Side-chain replacements in an antibody Fv directed at a bacterial plasmid stabilization protein

The target is a bacterial plasmid stabilization protein: MNWQVRYTKTFYKELAKIPEKVRQQIEEFAFGYTTKENPFGAGKVEKLKGYDDFYKVRFGSYRLGLRIDQENQVIEFRRVRHRQDIYRKFP

The starting antibody Fv is: VH: QVQLVQSGAEVKKPGASVKVSCKAFGYIFTNDTIHWVRQAPGQGLEWVGWIVLHYGFTNYAQKFQGRVTMTRDTSISTAYMELSRLRSDDTAVYYCARADRLTRLFDIWGQGTMVTVSS VL: DIQMTQSPSSVSASVGDRVTIACRASESINNRLNWYQQRPGKAPQLLIYAASNLQSGVPSRFSGSGSGTDFTLTINSLQPEDFATYYCQQALRTRPTFGGGTKLEIK

A model of the two together, with the target as the first chain:
């Protein structure tokens, strides 16, 4: 099963600013084969309360913000920021 | 029909910088990545880093962090690698190669650019 | 980083021989392994992807096998153009790593 994976310009800009060790963990999730095959497979994706299509993944003090269209099997990497900041701009 | 063509050989002194170009022909400059891989004389292949052509996002091998800069000019379908503070052990053939972000499959390689660093 | 170890570092063989080259990963990479052929003075060329799939235009005398940590490239009935250096590469992690190479020489 193959998901269509998309990445926003903002996601790339924010990812570039993340400290190396945490950045590598996020990169393995975002650019890995397992995400293309099944983004829910590791059990790390949490639905954002109050929203139908928005999810988060936790990486230490950082949060990865996703839009997931399960009907069309599209996952979009939208934001990645410190937990204190992400919900001001995500969704 | 798809090909990557690199700039010509360079001879540099220690401490200098070099900028190698990699021009793409016959394909659409989209979500593809360009990786840079080097090969010292008689040695194996060593990954230097990659750039997402559309957005300019870069990722460098730890060994080169702080000395390498990868850029691109999408208007002329060209990627660049600049390596600064050159040392004699930077002498190598530098290749660019195309890959999909998710597969890391290097299906198209440039012809290579010999960079010689000698005092 | 995932370390890739190739063996042997070189092998001498004759036209018509069968040759096997091994590649071992320091941790499991599932089937995310690619093989490249590099002829003297040339850029590497993709030979096999995802452990066992031949790239378009690659002769059927080439085959790949393995998964997890242990992988093999096999060349049946060597031809003169097959004398080259072969590299494995893991494609599991975002930062790829290459094996040290195996030089295949004419006996």
């Amino acid at each position: 099963m193959n998901w269509q994976v998309r990445y926003t310009k903002t996601f790339y800009k924010e990812l570039a600013k993340i400290p190396e060790k945490v950045r590598q963990q996020i990169e393995e999730f975002a650019f890995g084969y397992t995400t293309k095959e099944n983004p829910f497979g590791a059990g790390k994706v949490e639905k954002l309360k109050g929203y139908d299509d928005f999810y988060k993944v936790r990486f230490g003090s950082y949060r990865l913000g996703l839009r997931i269209d399960q009907e069309n099997q599209v996952i979009e990497f939208r934001r990645v920021r410190h937990r204190q900041d992400i919900y001001r701009k995500f969704p | 029909q798809v090909q990557l063509v690199q700039s010509g050989a360079e001879v540099k002194k220690p401490g200098a910088s070099v900028k190698v170009s990699c021009k793409a022909f016959g394909y659409i400059f989209t979500n593809d990545t360009i990786h840079w891989v080097r090969q010292a004389p008689g040695q194996g292949l060593e990954w230097v880093g990659w750039i997402v052509l559309h957005y300019g996002f870069t990722n460098y091998a730890q060994k080169f962090q702080g000395r390498v800069t990868m850029t691109r000019d999408t208007s002329i379908s060209t990627a660049y690698m600049e390596l600064s503070r050159l040392r004699s052990d930077d002498t190598a053939v530098y290749y660019c190669a195309r890959a999909d972000r998710l597969t890391r499959l290097f299906d198209i390689w440039g012809q290579g650019t010999m960079v010689t660093v000698s005092s | 980083d995932i370390q890739m170890t190739q063996s042997p570092s070189s092998v001498s063989a004759s036209v018509g021989d069968r040759v096997t080259i091994a590649c071992r990963a320091s941790e499991s990479i599932n089937n995310r392994l690619n093989w490249y052929q590099q002829r003297p003075g040339k850029a590497p060329q993709l030979l096999i992807y995802a452990a066992s799939n031949l790239q378009s235009g690659v002769p059927s005398r080439f085959s790949g096998s393995g998964s997890g940590t242990d992988f093999t490239l096999t060349i049946n009935s060597l031809q003169p153009e097959d004398f080259a250096t072969y590299y494995c590469q893991q494609a599991l992690r975002t930062r790829p790593t290459f094996g040290g190479g195996t030089k295949l020489e004419i006996k």

Antibody residues are labelled VH or VL and numbered sequentially along each chain; unlabelled residues belong to the target. The site is largely helical. In the starting model, CDR-H2 covers a mostly hydrophobic patch around Tyr12, Leu15 and Ala16, CDR-H3 lies across Tyr7, Phe31, Tyr33 and Lys36, and CDR-L3 faces the acidic Glu20, Glu27 and Glu28. All structures are computational predictions, and all effects are calculated from their interfaces, not measured. Each mutant is compared with its parent, the best design so far.

The first mutant changes VH arginine 101 to serine and VL arginine 93 to asparagine, and predicted binding is far weaker. In the parent, VH Arg101 lies against Tyr7 and Phe31 and hydrogen-bonds to Tyr12, while VL Arg93 rests on Glu28. The shorter side chains may not reach these partners, but the mutant cannot be placed reliably on the target.

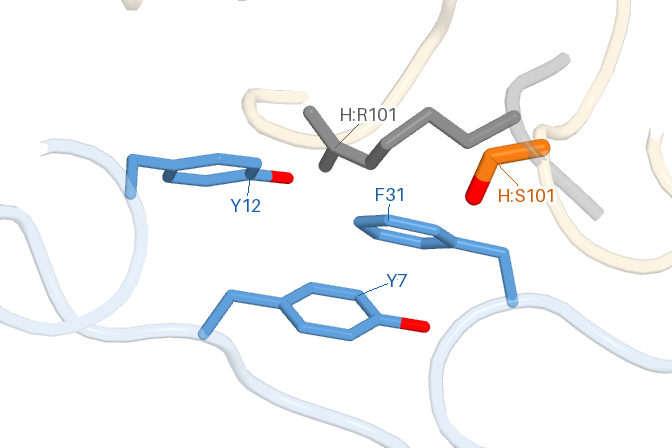
VH arginine 101 (old side chain, gray) to serine (new, orange), with target Tyr7, Tyr12 and Phe31 in blue. Each close-up shows one of several predicted models, with close polar atoms joined by dashes; the discussion ignores those that don't recur across predictions.

Changing VH tyrosine 55 to asparagine, VH phenylalanine 57 to arginine and VL alanine 91 to valine gives a much poorer predicted binder. The two rings cover Lys9, Tyr12, Leu15, Ala16 and Arg23 between them, whereas VL Ala91 only grazes Tyr33. The new geometry is uncertain, but polar groups probably suit this patch badly.

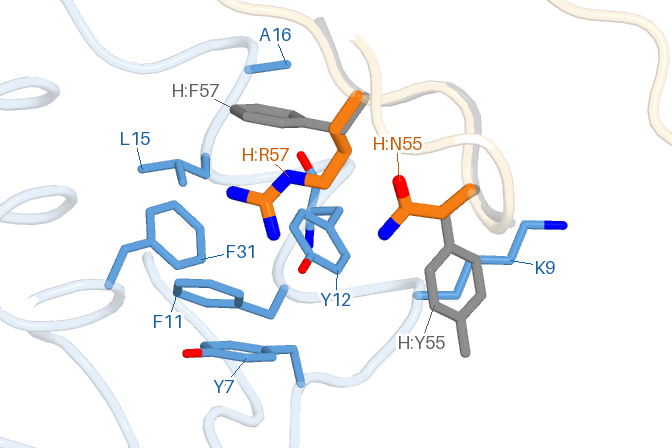
VH phenylalanine 57 to arginine and VH tyrosine 55 to asparagine, overlaid on the parent's pose near Lys9, Tyr12 and Leu15.

A mutant combining VH phenylalanine 57 to proline, VH arginine 104 to leucine and VL arginine 93 to phenylalanine scores far below the parent. It gives up the ring over Tyr12 and Leu15, the side chain that hydrogen-bonds to the Phe31 backbone, and the arginine beside Glu28. No dependable complex emerges, and any of these losses could contribute.

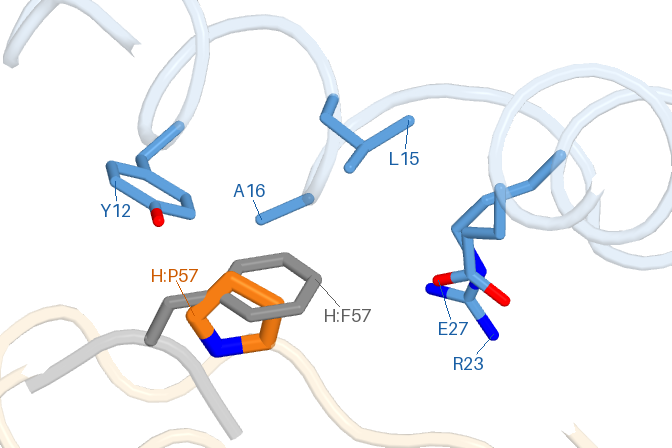
VH phenylalanine 57 to proline, beside Tyr12, Leu15, Ala16 and Arg23.

With VL threonine 94 to valine, predicted binding is stronger, and this mutant becomes the parent. Valine keeps the backbone hydrogen bond to Glu28 and the packing against Glu28 and Phe31, but loses the hydroxyl's bond to Glu28 and the contact with Glu27. A similarly shaped, nonpolar side chain may suit the edge of Phe31 in this background.

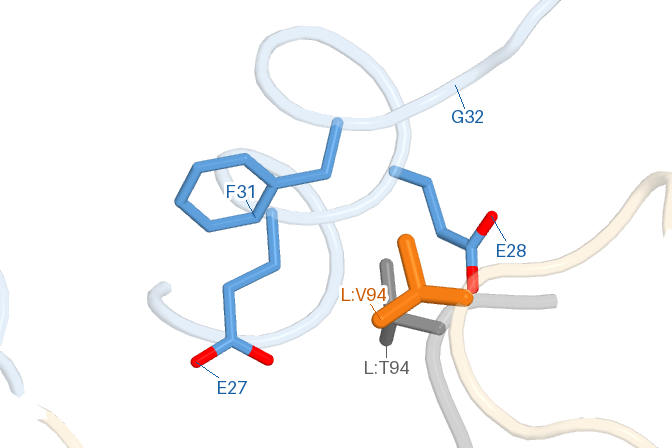
VL threonine 94 to valine, with Glu27, Glu28 and Phe31.

Together, VH tryptophan 50 to isoleucine, VH asparagine 59 to isoleucine and VH arginine 104 to tryptophan are expected to help, and all are carried forward. VH position 50 loses its contact with Phe31. VH Ile59 trades a hydrogen bond to Glu27 for packing against Glu27 and Phe31, and VH Trp104 leans on Phe31 instead of bonding to its backbone. Elsewhere, VH Leu102 leaves Phe31 and bonds through its backbone to Lys36, VL Leu92 pairs backbones with Tyr33, and VL Arg95 forms a salt bridge with Glu27. The gain may reflect this wider rearrangement.

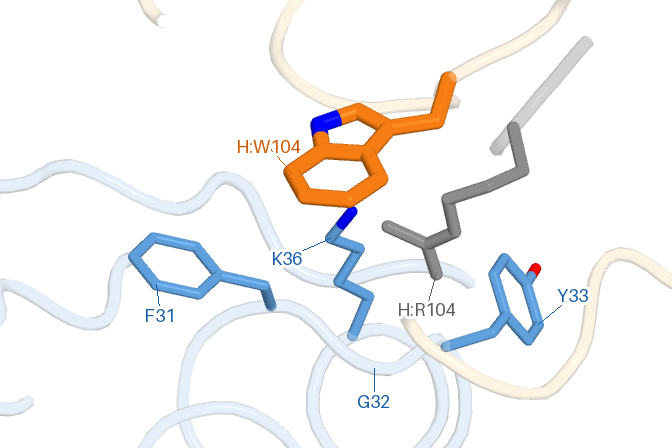
VH arginine 104 to tryptophan, near Phe31, Gly32, Tyr33 and Lys36.

The replacement of VL arginine 95 by leucine makes the modelled interaction much weaker. The salt bridge to Glu27 disappears, and leucine finds no lasting partner. Since nothing else is replaced, a positive charge appears valuable along this acidic edge.

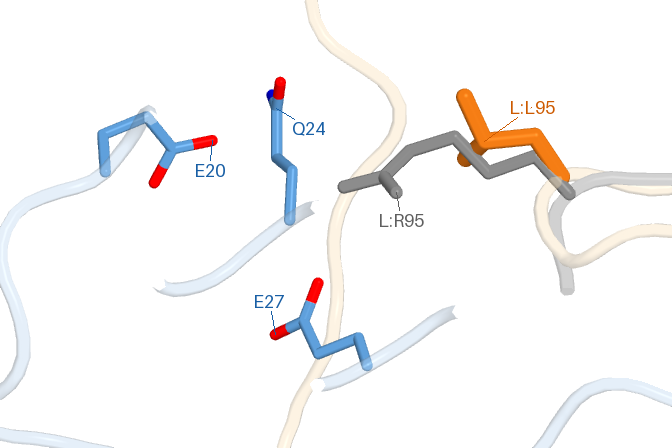
VL arginine 95 to leucine, with Glu20, Gln24 and Glu27.

Changing VH isoleucine 59 to tyrosine, VH leucine 102 to tryptophan and VL arginine 32 to phenylalanine is expected to hurt severely. In the parent these positions meet Glu27 and Phe31, Lys36, and Tyr33, respectively. Bulky rings may crowd the interface, though the model is too uncertain to show where.

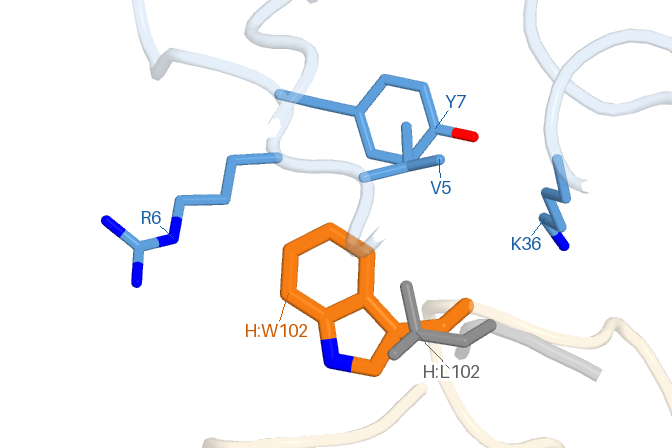
VH leucine 102 to tryptophan, near Val5, Tyr7 and Lys36.

With VH valine 52 to proline, VH arginine 101 to asparagine and VL leucine 92 to arginine, predicted binding is far weaker. VH position 52 loses Tyr12, and VL position 92 exchanges its backbone bond with Tyr33 for glancing contact with Glu28 and Thr34. VH position 101 only brushes Lys36 before and after. CDR-H2 also releases Arg23, and VH Leu102 loses its bond to Lys36, suggesting that several loops loosen.

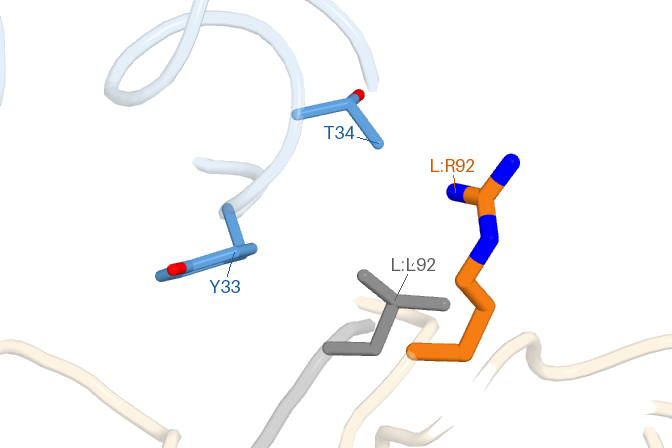
VL leucine 92 to arginine, beside Tyr33 and Thr34.

Changing VL leucine 92 to phenylalanine leaves predicted binding about the same, so the parent stays. The backbone bond to Tyr33 persists, and the ring adds packing against Tyr33 and Thr34. Extra side-chain contact here seems to be worth little.

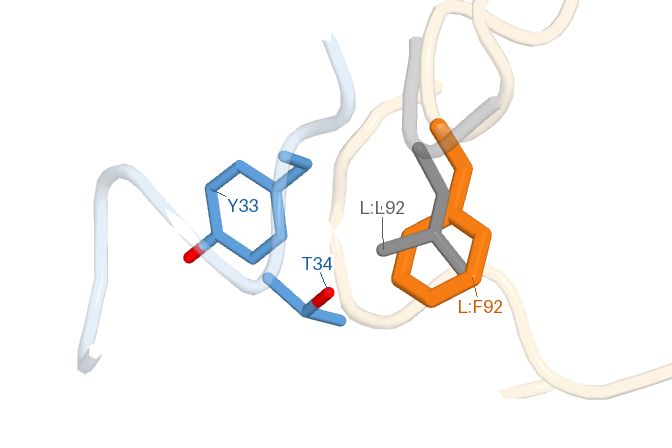
VL leucine 92 to phenylalanine, beside Tyr33 and Thr34.

The mutant with VH valine 52 to alanine, VH phenylalanine 57 to methionine and VL leucine 92 to valine is a much poorer predicted binder. Alanine falls short of Tyr12, and methionine keeps Tyr12 and Phe31 but loses Leu15, Ala16 and Arg23. VH Trp104 also leaves Phe31, although VH Leu102 gains packing against Lys36. VL Val92 retains the backbone bond to Tyr33, so thinner coverage by CDR-H2 is the likelier cause.

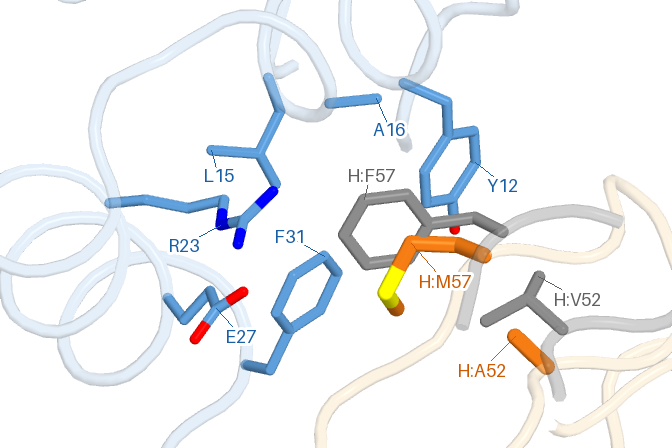
VH phenylalanine 57 to methionine and VH valine 52 to alanine, with Tyr12, Leu15, Ala16 and Phe31.

Changing VH phenylalanine 57 to tyrosine and VH arginine 101 to isoleucine strengthens the modelled interaction, and both replacements enter the parent. The ring still covers Tyr12, Leu15 and Ala16 and now hydrogen-bonds to Glu27, while its contacts with Arg23 and Phe31 lapse, as does the VH Thr58 backbone bond to Arg23. Where arginine only skimmed Lys36, isoleucine bonds to it through the backbone and sits against Tyr7. Either the added hydroxyl or the new hydrophobic packing could account for the gain.

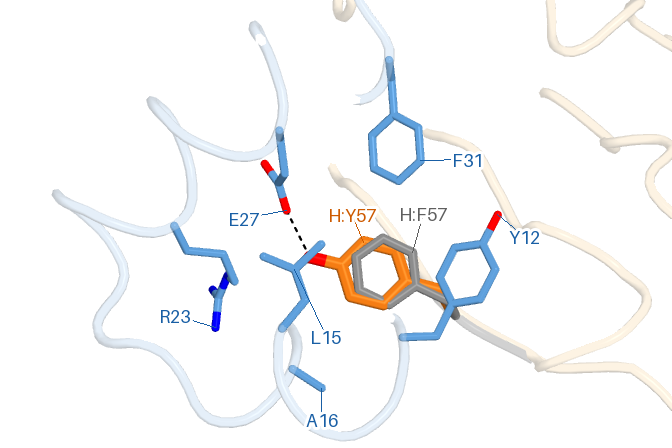
VH phenylalanine 57 to tyrosine, with Tyr12, Leu15, Arg23 and Glu27.

A mutant returning VH isoleucine 50 to tryptophan and VH tryptophan 104 to arginine scores above the parent and replaces it. VH Trp50 reaches Phe31, which isoleucine does not, and VH Arg104 turns a marginal contact into a hydrogen bond with the Phe31 backbone. VH Tyr57 also meets Phe31, and VH Asn31 engages Tyr7 and the Val5 backbone. Fuller enclosure of Phe31 may help outweigh the loss of backbone bonds from VH Ile101 to Lys36 and from VL Leu92 to Tyr33.

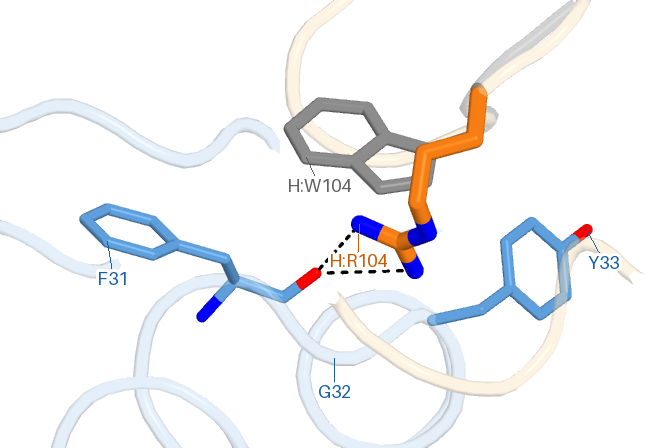
VH tryptophan 104 to arginine, near Phe31, Gly32 and Tyr33.

Combining VH tyrosine 55 to phenylalanine, VH tyrosine 57 to phenylalanine and VH isoleucine 59 to asparagine hardly alters predicted binding, and the parent is retained. VH Phe55 still covers Lys9 and Tyr12. VH Phe57 loses Glu27 but regains Arg23, while VH Asn59 switches from packing against Glu27 to hydrogen-bonding with it. The two arrangements appear to be comparable ways of satisfying this carboxylate.

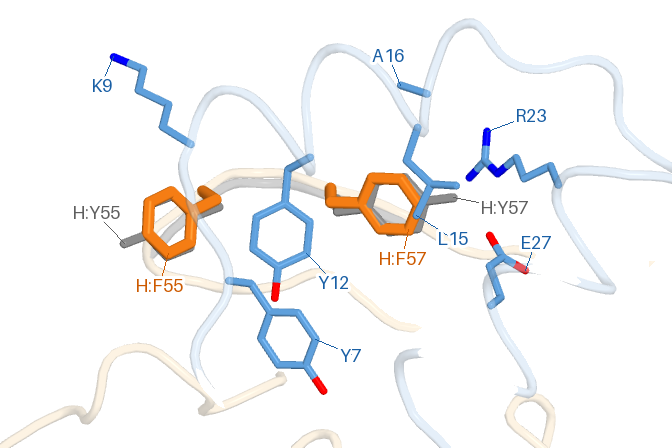
VH tyrosines 55 and 57 to phenylalanine, with Lys9, Tyr12, Arg23 and Glu27.

With VH isoleucine 101 to valine and VH leucine 102 to asparagine, the mutant scores about level with the parent and is not kept. Valine preserves the packing against Tyr7 and Phe31. Asparagine keeps Lys36 and gives up Val5 and Phe31, perhaps compensating through a new hydrogen bond to Tyr7.

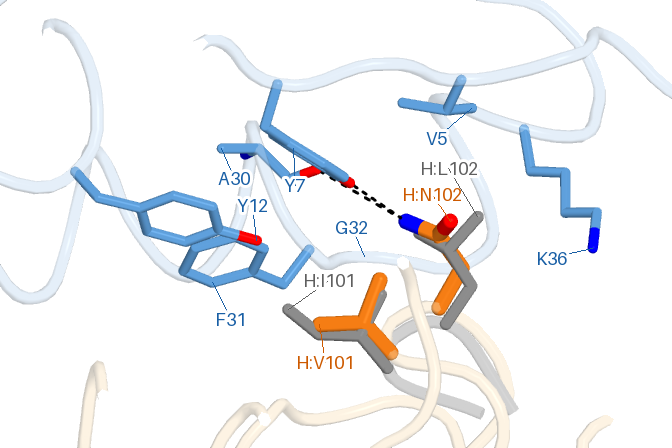
VH leucine 102 to asparagine and VH isoleucine 101 to valine, near Val5, Tyr7, Phe31 and Lys36.

Changing VH valine 52 to methionine and VH leucine 102 to methionine weakens predicted binding. Their contacts with Tyr12, Phe31 and Lys36 survive, but VH position 102 loses Val5, VH Ile101 loses Tyr7, and VH Asn31 loses both. The longer side chains may push the antibody off this strand, at a cost that a new bond from VH Gln62 to Glu20 does not repay.

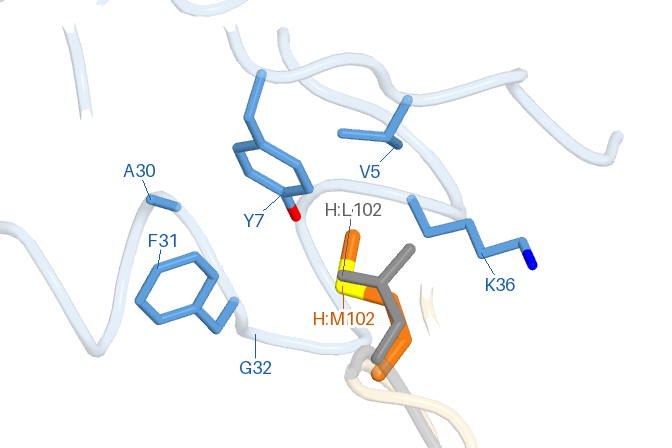
VH leucine 102 to methionine, with Val5, Tyr7, Phe31 and Lys36.

Pairing VH tyrosine 55 to phenylalanine with VL valine 94 to threonine leaves the modelled interaction essentially unchanged, and the parent stands. The ring keeps Lys9 and Tyr12, while threonine restores its hydroxyl bond to Glu28 and its contact with Glu27. Valine's earlier advantage may depend on the background or be masked by the accompanying replacement.

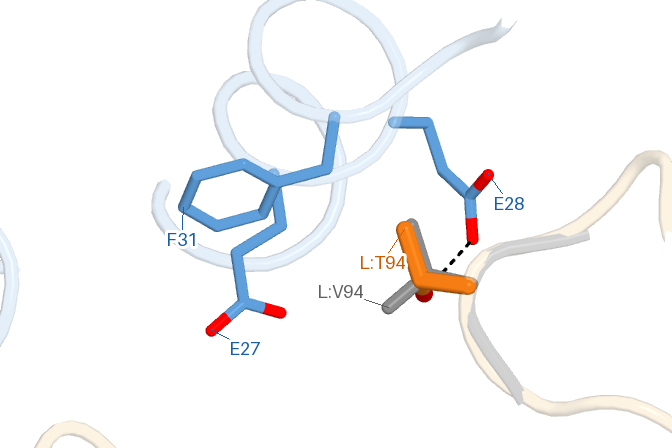
VL valine 94 to threonine, with Glu27, Glu28 and Phe31.

The best design overall differs from the start by VH Tyr57, VH Ile59, VH Ile101 and VL Val94. It is a far better predicted binder, with a confidently modelled interface.

Its sequence is: VH: QVQLVQSGAEVKKPGASVKVSCKAFGYIFTNDTIHWVRQAPGQGLEWVGWIVLHYGYTIYAQKFQGRVTMTRDTSISTAYMELSRLRSDDTAVYYCARADILTRLFDIWGQGTMVTVSS VL: DIQMTQSPSSVSASVGDRVTIACRASESINNRLNWYQQRPGKAPQLLIYAASNLQSGVPSRFSGSGSGTDFTLTINSLQPEDFATYYCQQALRVRPTFGGGTKLEIK

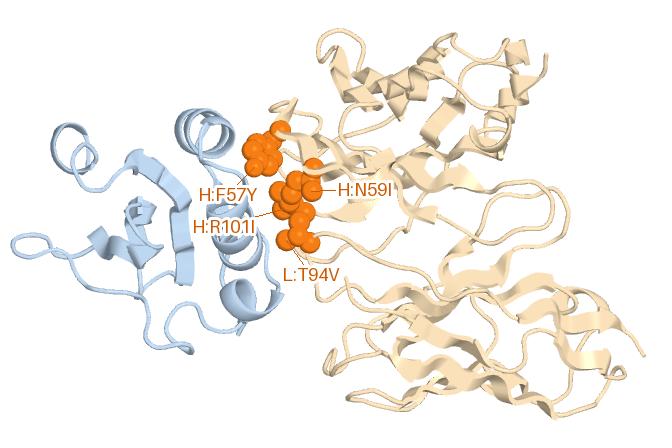
The final complex, with the target in pale blue, the antibody in pale orange and side chains that differ from the start as orange spheres.

The predictions favor a binder that surrounds Phe31 with hydrophobic side chains, here VH Trp50, VH Tyr57, VH Ile101, VH Leu102 and VL Val94, while VH Arg104 hydrogen-bonds to its backbone. Over the Tyr12 helix they favor aromatic rings at VH positions 55 and 57, with valine at VH position 52. Beside Tyr7, a branched aliphatic residue suits VH position 101. On the acidic edge, they favor a hydrogen-bond donor for Glu27 at VH position 57 or 59, and valine or threonine at VL position 94 against Glu28. VL Arg95 seems worth keeping, although its salt bridge is not among the final contacts.

The clearest change to avoid is exchanging that arginine for leucine. Combined replacements also argue, less directly, against losing the CDR-H2 rings, putting proline in that loop, resizing VH Val52, placing small polar residues at VH position 101, or adding bulky rings together at VH positions 59 and 102 and VL position 32.